Shaping a minibinder against LSm3

The starting design is an 80-residue minibinder that rests a strand and a helix against the strands of U6 snRNA-associated Sm-like protein LSm3.

Target sequence: MADEVDQQQTTNTVEEPLDLIRLSLDERIYVKMRNDRELRGRLHAYDQHLNMILGDVEETVTTIEIDEETYEEIYKSTKRNIPMLFVRGDGVVLVAPPLRVG

Starting design: GPPPGELRIDEDGEVILGEISPEEFHEVLDKISIKALEELLELLIKNKKYELLYDIAEKLSKNPKYKKIAERIIKKAKSQ

Folding the sequences together gives this model.
């Protein structure tokens, strides 16, 4: 089946992501969402589908604009603080511990 | 459409789903935010986060639109 290829390509993916998230319970966690959104917050709850409840969230949204004079890419970031955020797992691209750089 | 799974609850109990303006799509947005809110509250029960659940429910009770949901979820949590 086509889905089996994805599982084989990422050996231990189900165990490793859920183990990482479980270890992050009640701790801060980094979550990269689709559309260049990044979240840093305290993990209050999660399930096997990566649905998550985050608290004290710092949301960073990055957009790319083209400088009309130089034609270079300009990265602009907007940060917001969100007291509590419900994250659906289908929007999650990457989950990482808060000490991980980049 | 609104971003999946984005639900925000402020200190006054306002529930905001995504970036869609309530004035433009308030009836549809209300139905979607109610469903997302119930999913969030059930997830808190599943993870036994009762202190957080009660704090959120207290905030939701400030908004008449969500008061019944807050009461129902508190009753469900106490029956656990």
């Amino acid at each position: 089946m086509a889905d089996e290829v994805d599982q084989q390509q990422t050996t231990n993916t189900v165990e490793e992501p859920l183990d990482l998230i479980r270890l992050s319970l009640d701790e801060r966690i980094y979550v990269k969402m689709r559309n260049d959104r990044e979240l840093r917050g305290r993990l209050h709850a999660y399930d096997q589908h990566l649905n998550m409840i985050l608290g004290d969230v710092e949301e960073t949204v990055t957009t790319i604009e083209i400088d009309e004079e130089t034609y270079e890419e300009i990265y602009k970031s907007t940060k917001r603080n969100i007291p509590m955020l419900f994250v659906r797992g289908d929007g999650v691209v990457l989950v990482a511990p808060p000490l991980r750089v980049g | 459409g609104p971003p999946p799974g984005e639900l925000r609850i402020d200190e006054d109990g306002e529930v905001i789903l995504g970036e869609i303006s309530p004035e433009e799509f308030h009836e549809v947005l209300d139905k979607i935010s109610i469903k997302a809110l119930e999913e969030l509250l059930e997830l808190l029960i599943k993870n036994k986060k009762y202190e957080l659940l009660y704090d959120i429910a207290e905030k939701l009770s400030k908004n008449p639109k969500y008061k019944k949901i807050a009461e129902r979820i508190i009753k469900k949590a106490k029956s656990q």

The binder's first strand pairs with the target through a backbone hydrogen bond from Leu7 to the target's Phe86. Its first helix covers the target's Ala45, Ile53 and Phe86, and its Glu6 and Lys49 form salt bridges with the target's Arg37 and Asp26. All structures and binding effects here are computed, not measured.

Each variant is built on, and compared with, the working design, the best one so far. Substitutions are always in the binder.

Ile73, in the third helix, has no steady target contact. Can we order leucine in place of Ile73 without losing binding? Prediction: yes, binding should hold steady. Leucine makes no contact either, and the working design stays unchanged.

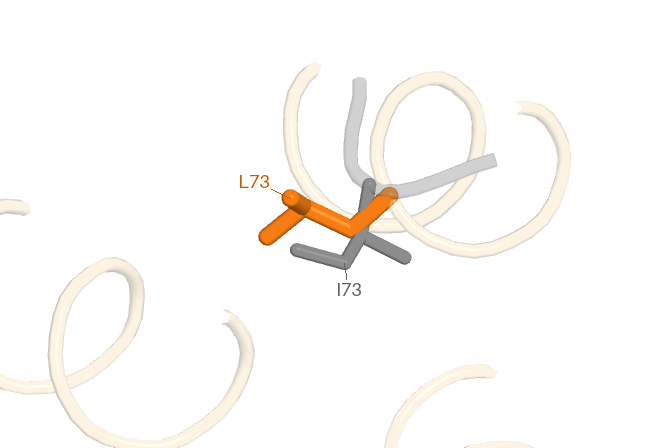
Leucine at 73, with no target residue nearby; close-ups show old side chains in gray, new ones in orange and target residues in blue. Throughout, dashed lines are the polar contacts of just the one model drawn; the description keeps to bonds found in a majority of the models.

Arg8, on the first strand, lies near the target's like-charged Arg37 and Arg80. Would asparagine in place of Arg8 disrupt binding? Prediction: yes, binding weakens. No reliable pose emerges. Removing a repulsion sounds helpful, but asparagine's poor fit to strands may outweigh it.

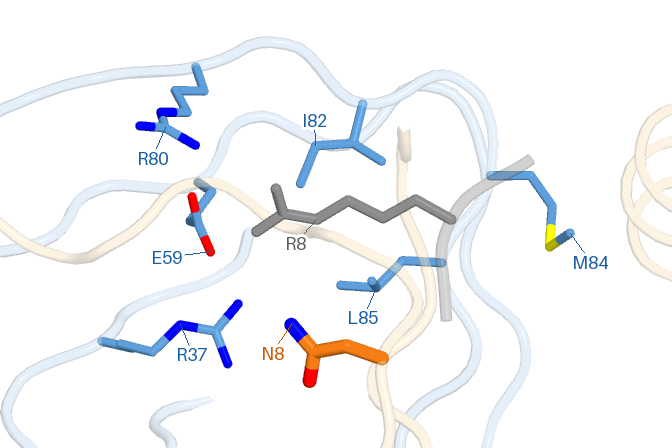
Asparagine at 8, with the target's Arg37, Glu59 and Arg80.

Leu40 rests on the target's Ile53 and Phe86, and Lys49 pairs with its Asp26. If we introduce valine in place of Leu40, glutamate in place of Lys49 and glutamine in place of Arg8, does binding go down? Prediction: yes, it drops. The pose becomes uncertain. Glutamate would repel the target's Asp26, though no single substitution can be blamed.

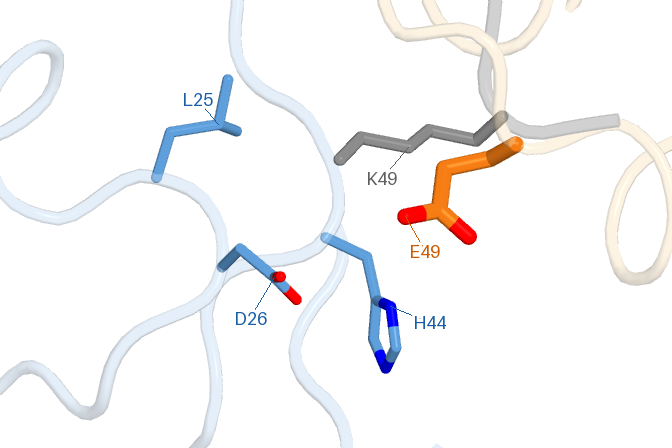
Glutamate at 49, with the target's Leu25, Asp26 and His44.

Pro4 has no steady contact, Glu6 pairs with the target's Arg37, and Leu43 covers the patch around its Tyr46. Our budget covers only improvements, so does a variant with phenylalanine in place of Pro4, aspartate in place of Glu6 and lysine in place of Leu43 qualify? Prediction: it doesn't; binding is flat. In a shifted pose, Phe4 reaches the target's Arg34, Asn35 and Gly91, and Asp6 keeps the salt bridge, but Lys43 covers less. Gains and losses may cancel.

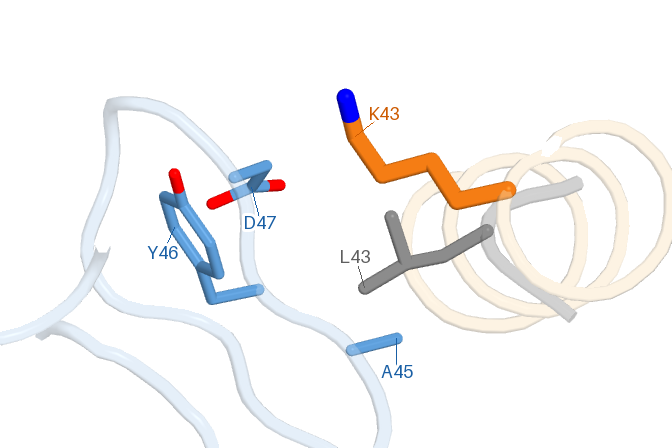
Lysine at 43, with the target's Ala45, Tyr46 and Asp47.

Asp12 has no steady contact, Ala36 grazes the target's Phe86, and Glu39 leans on that ring. Can we safely order asparagine in place of Asp12, isoleucine in place of Ala36 and lysine in place of Glu39? Prediction: yes, binding should improve greatly. The pose shifts, and Ile36 meets the target's Ala45, Tyr46, Asp47, Ile53 and Phe86. Lys39 lies against the target's Ala45 and Ile53, while Asn12 stays free. Fuller hydrophobic packing is a plausible reason, though the credit is shared. All three enter the working design.

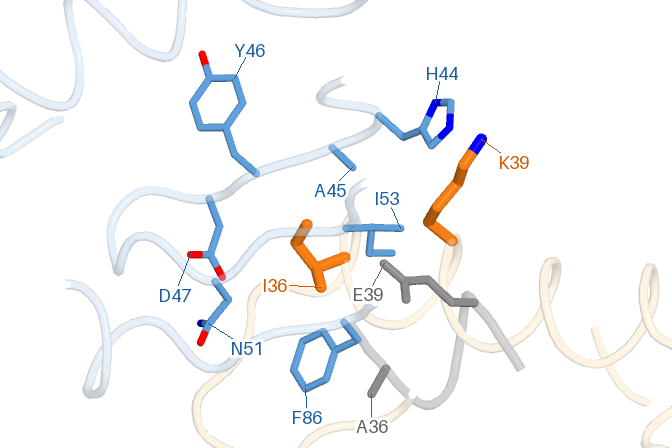
Isoleucine at 36 and lysine at 39, with the target's Ala45, Ile53 and Phe86.

Pro3 and Glu6 now both meet the target's Arg37, and Leu40 touches its Phe86. Would glutamate in place of Pro3, tyrosine in place of Glu6 and valine in place of Leu40 disrupt binding? Prediction: yes, severely. No dependable pose remains. Losing the Glu6 salt bridge and shortening a hydrophobic side chain could both contribute.

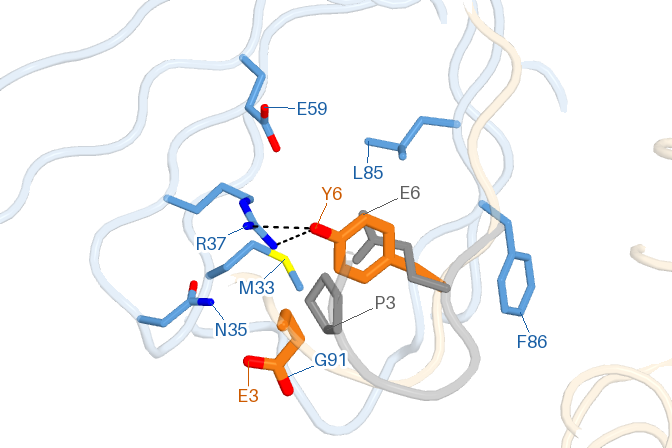
Glutamate at 3 and tyrosine at 6, with the target's Arg37, Glu59 and Leu85.

Leu7 both hydrogen-bonds to the target's Phe86 and presses against it. If we introduce asparagine in place of Leu7, does binding go down? Prediction: yes, it falls sharply. The binder has no clear placement, perhaps because a small polar side chain cannot supply leucine's packing.

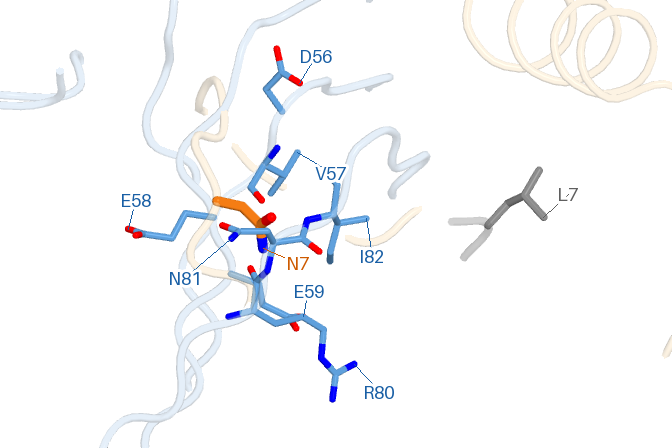
Asparagine at 7, with the target's Glu59, Arg80 and Ile82.

On our improvements-only budget, does isoleucine in place of Leu7, against that same ring, qualify? Prediction: it doesn't; binding goes far down. Ile7 keeps both contacts, although Pro4 loses a backbone hydrogen bond to the target's Arg88. Side-chain shape seems to matter here, beyond hydrophobicity.

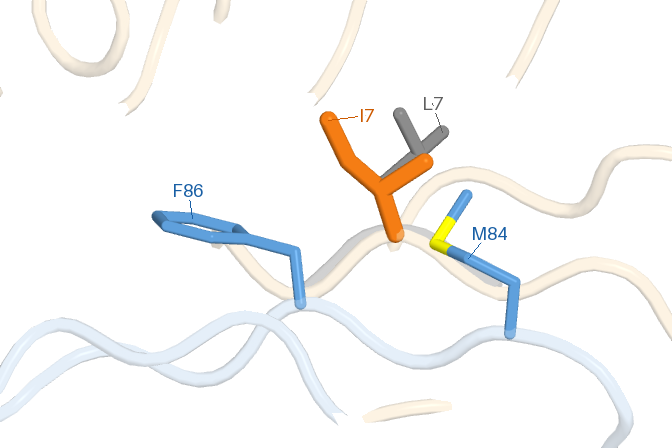
Isoleucine at 7, with the target's Met84 and Phe86.

Ile32 sits against the target's Asn51 and Phe86. Can we order lysine in place of Ile32 without worry? Prediction: yes, binding should improve. Lys32 lands near the target's Arg88, a like charge that cannot explain the gain. The shifted pose may: Leu29 reaches the target's Phe86, and Ser33 hydrogen-bonds to its Arg88. Lys32 joins the working design.

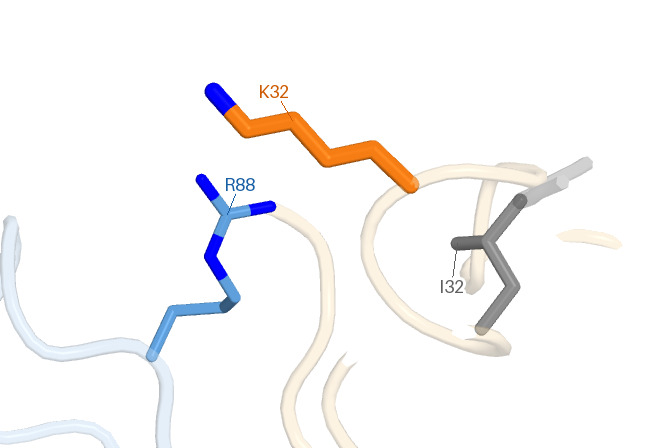
Lysine at 32, with the target's Arg88.

Leu53, in the second helix, has no steady target contact. Would phenylalanine in place of Leu53 disrupt binding? Prediction: no, binding looks undisturbed. The ring finds no partner on the target and is not kept.

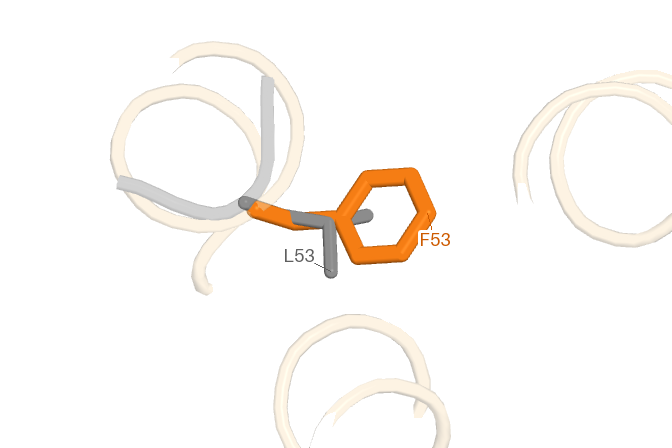
Phenylalanine at 53, with no target residue nearby.

Asp30, in a loop, just brushes the target's Arg88. If we introduce asparagine in place of Asp30, does binding go down? Prediction: yes, steeply. Asn30 has no steady contact, and Leu29 leaves the target's Phe86. The negative charge may help position this loop near the arginine.

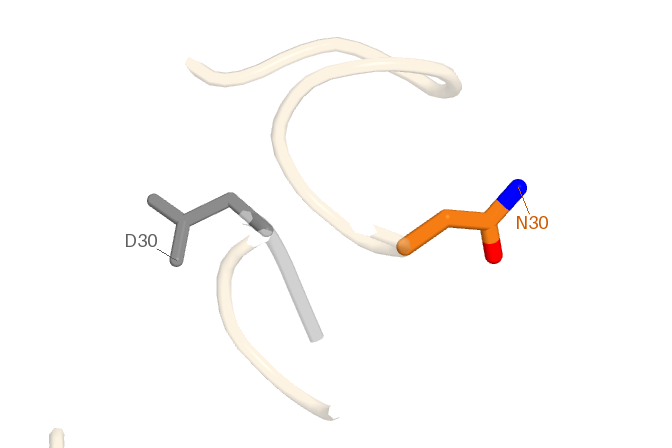
Asparagine at 30, with no target residue nearby.

Gly18 is a loop residue without steady target contact. Does alanine in place of Gly18 earn a share of our budget for improvements? Prediction: it doesn't; binding is flat. The added methyl group gains no target contact.

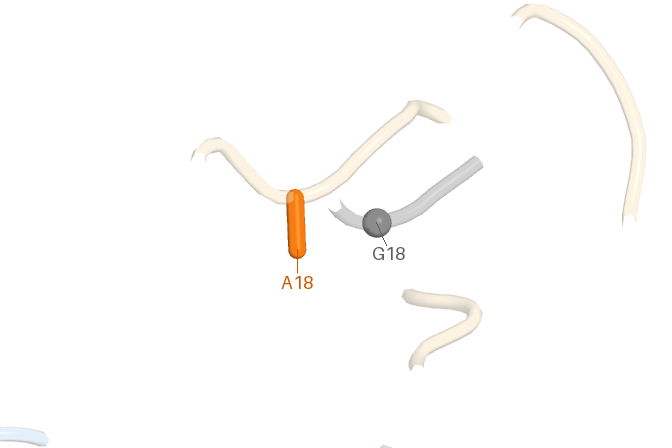
Alanine at 18, with no target residue nearby.

Lys32 lies near the target's Arg88, while Leu53 and Ile73 are off the interface. Can we safely order threonine in place of Lys32, phenylalanine in place of Leu53 and leucine in place of Ile73? Prediction: no, binding likely drops a long way. Thr32 only skims the target's Asp47, Asn51 and Phe86, and the shifted pose loses the Leu29 and Ser33 contacts. The other two substitutions were each neutral alone, which casts suspicion on threonine without proving it responsible.

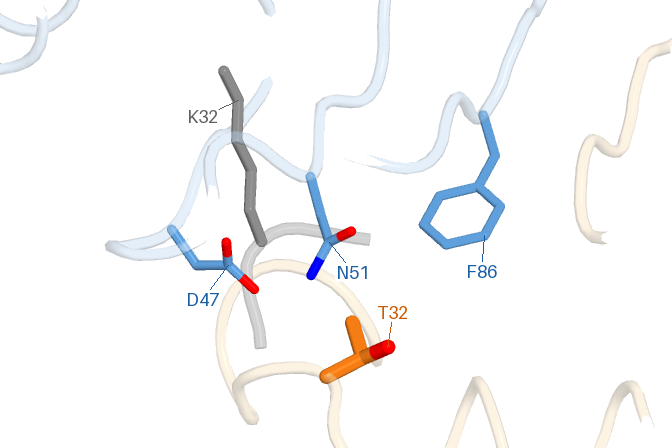
Threonine at 32, with the target's Asp47, Asn51 and Phe86.

Leu60, in the second helix, also lacks steady target contact. Would arginine in place of Leu60, with threonine in place of Lys32 and phenylalanine in place of Leu53, disrupt binding? Prediction: no, binding looks about the same. Thr32 now packs against the target's Phe86, yet the Leu29 and Ser33 contacts vanish again. Neither threonine nor those losses can therefore fully explain the previous drop. The working design stands.

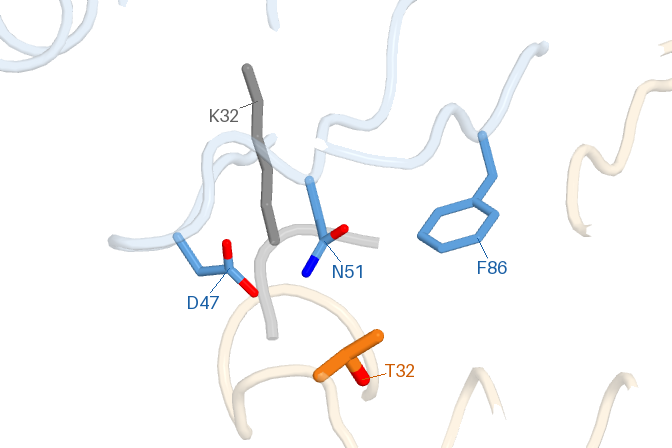
Threonine at 32 in this variant, with the target's Asp47, Asn51 and Phe86.

Of Gly18, Asp30 and Leu60, only Asp30 touches the target, and lightly. If we introduce alanine in place of Gly18, asparagine in place of Asp30 and arginine in place of Leu60, does binding go down? Prediction: yes, it plunges. None of the new residues holds a target contact, and the pose shifts. The result agrees with that of Asn30 alone, though the others may contribute.

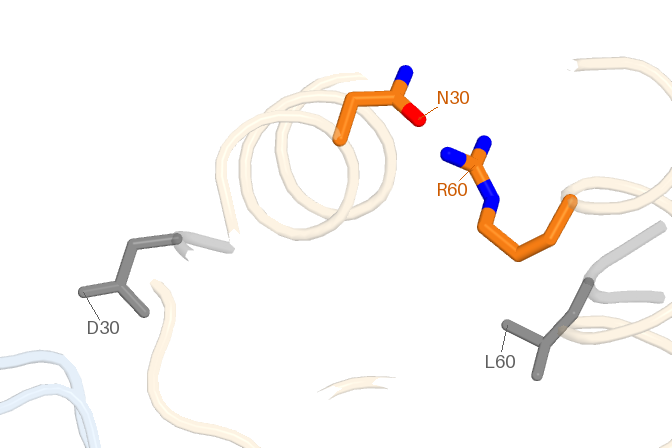
Asparagine at 30 and arginine at 60, with no target residue nearby.

Leu7 still meets the target's Phe86. With Lys32 present, does isoleucine in place of Leu7 count as an improvement worth buying? Prediction: it doesn't; binding goes down. Ile7 again keeps both contacts, while Leu29 slips off the ring. Branching near the backbone may suit this site poorly.

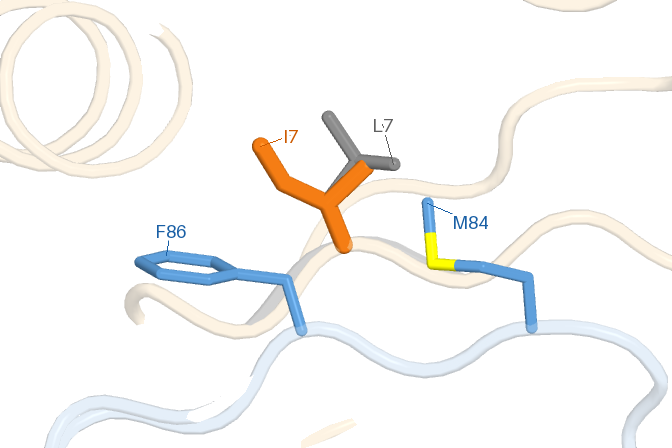
Isoleucine at 7 in the Lys32 design, with the target's Met84 and Phe86.

Can we safely order arginine in place of Leu60, away from the interface, by itself? Prediction: no, binding likely drops heavily. Arg60 makes no steady contact, yet the binder adopts a different pose. Contacts explain neither this nor why arginine was tolerated alongside Thr32 and Phe53.

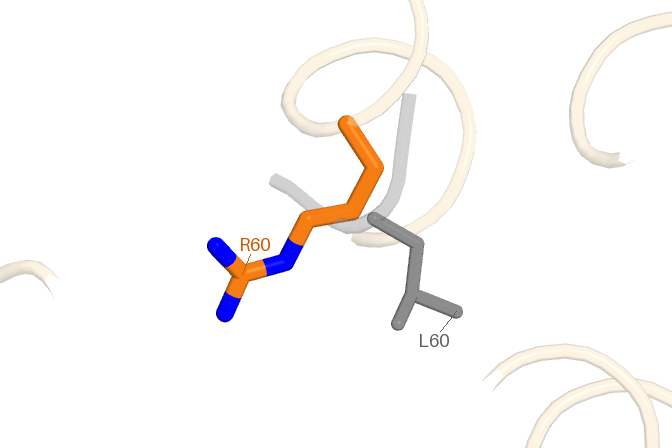
Arginine at 60, with no target residue nearby.

Leu40 now nestles among the target's Ala45, Tyr46, Asn51, Met52, Ile53 and Phe86. Would tyrosine in place of Leu40 disrupt binding? Prediction: yes, badly. Of those partners, Tyr40 retains only Ile53 and Phe86, suggesting that its ring is too bulky to settle in.

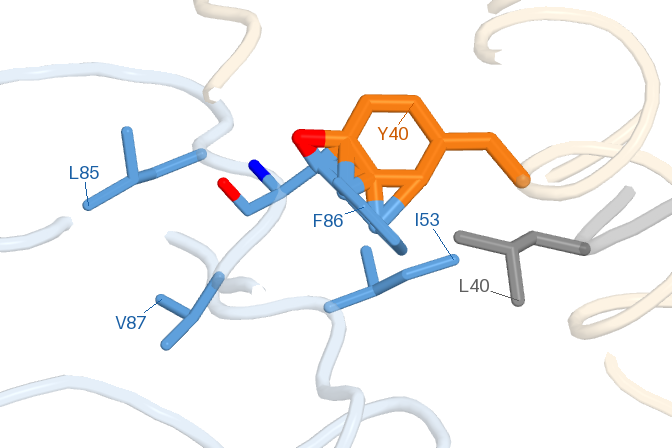
Tyrosine at 40, with the target's Ile53, Leu85, Phe86 and Val87.

The best design overall carries Asn12, Lys32, Ile36 and Lys39. It has a confidently modelled interface and is predicted to bind far better than the start.

Final design: GPPPGELRIDENGEVILGEISPEEFHEVLDKKSIKILEKLLELLIKNKKYELLYDIAEKLSKNPKYKKIAERIIKKAKSQ

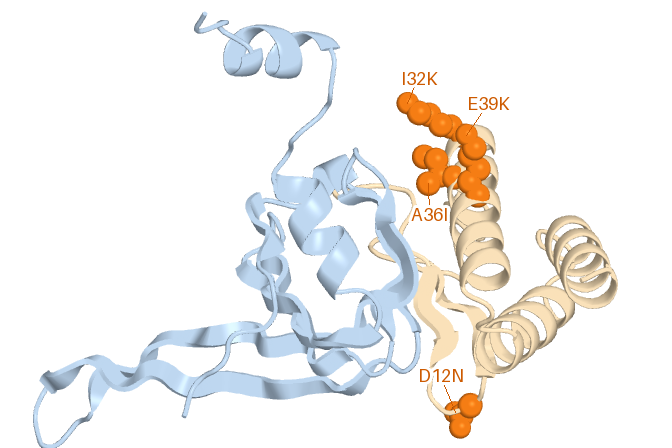
The final complex, with the target pale blue, the binder pale orange and side chains that differ from the start as orange spheres.

What does this target want? The predictions favor a binder strand whose Leu7 and Ile9 pair through the backbone with the target's Phe86 and Met84, and a helix whose aliphatic Ile36, Leu37 and Leu40 cover the surface around the target's Ile53 and Phe86. At the rim, they favor keeping Glu6 and Lys49 opposite the target's Arg37 and Asp26, and Asp30, Lys32 and Ser33 near its Arg88. They argue against asparagine at binder positions 7, 8 or 30, isoleucine at 7, tyrosine at 40 and arginine alone at 60. Nearby like charges need not be removed, and positions off the interface are not automatically safe to change.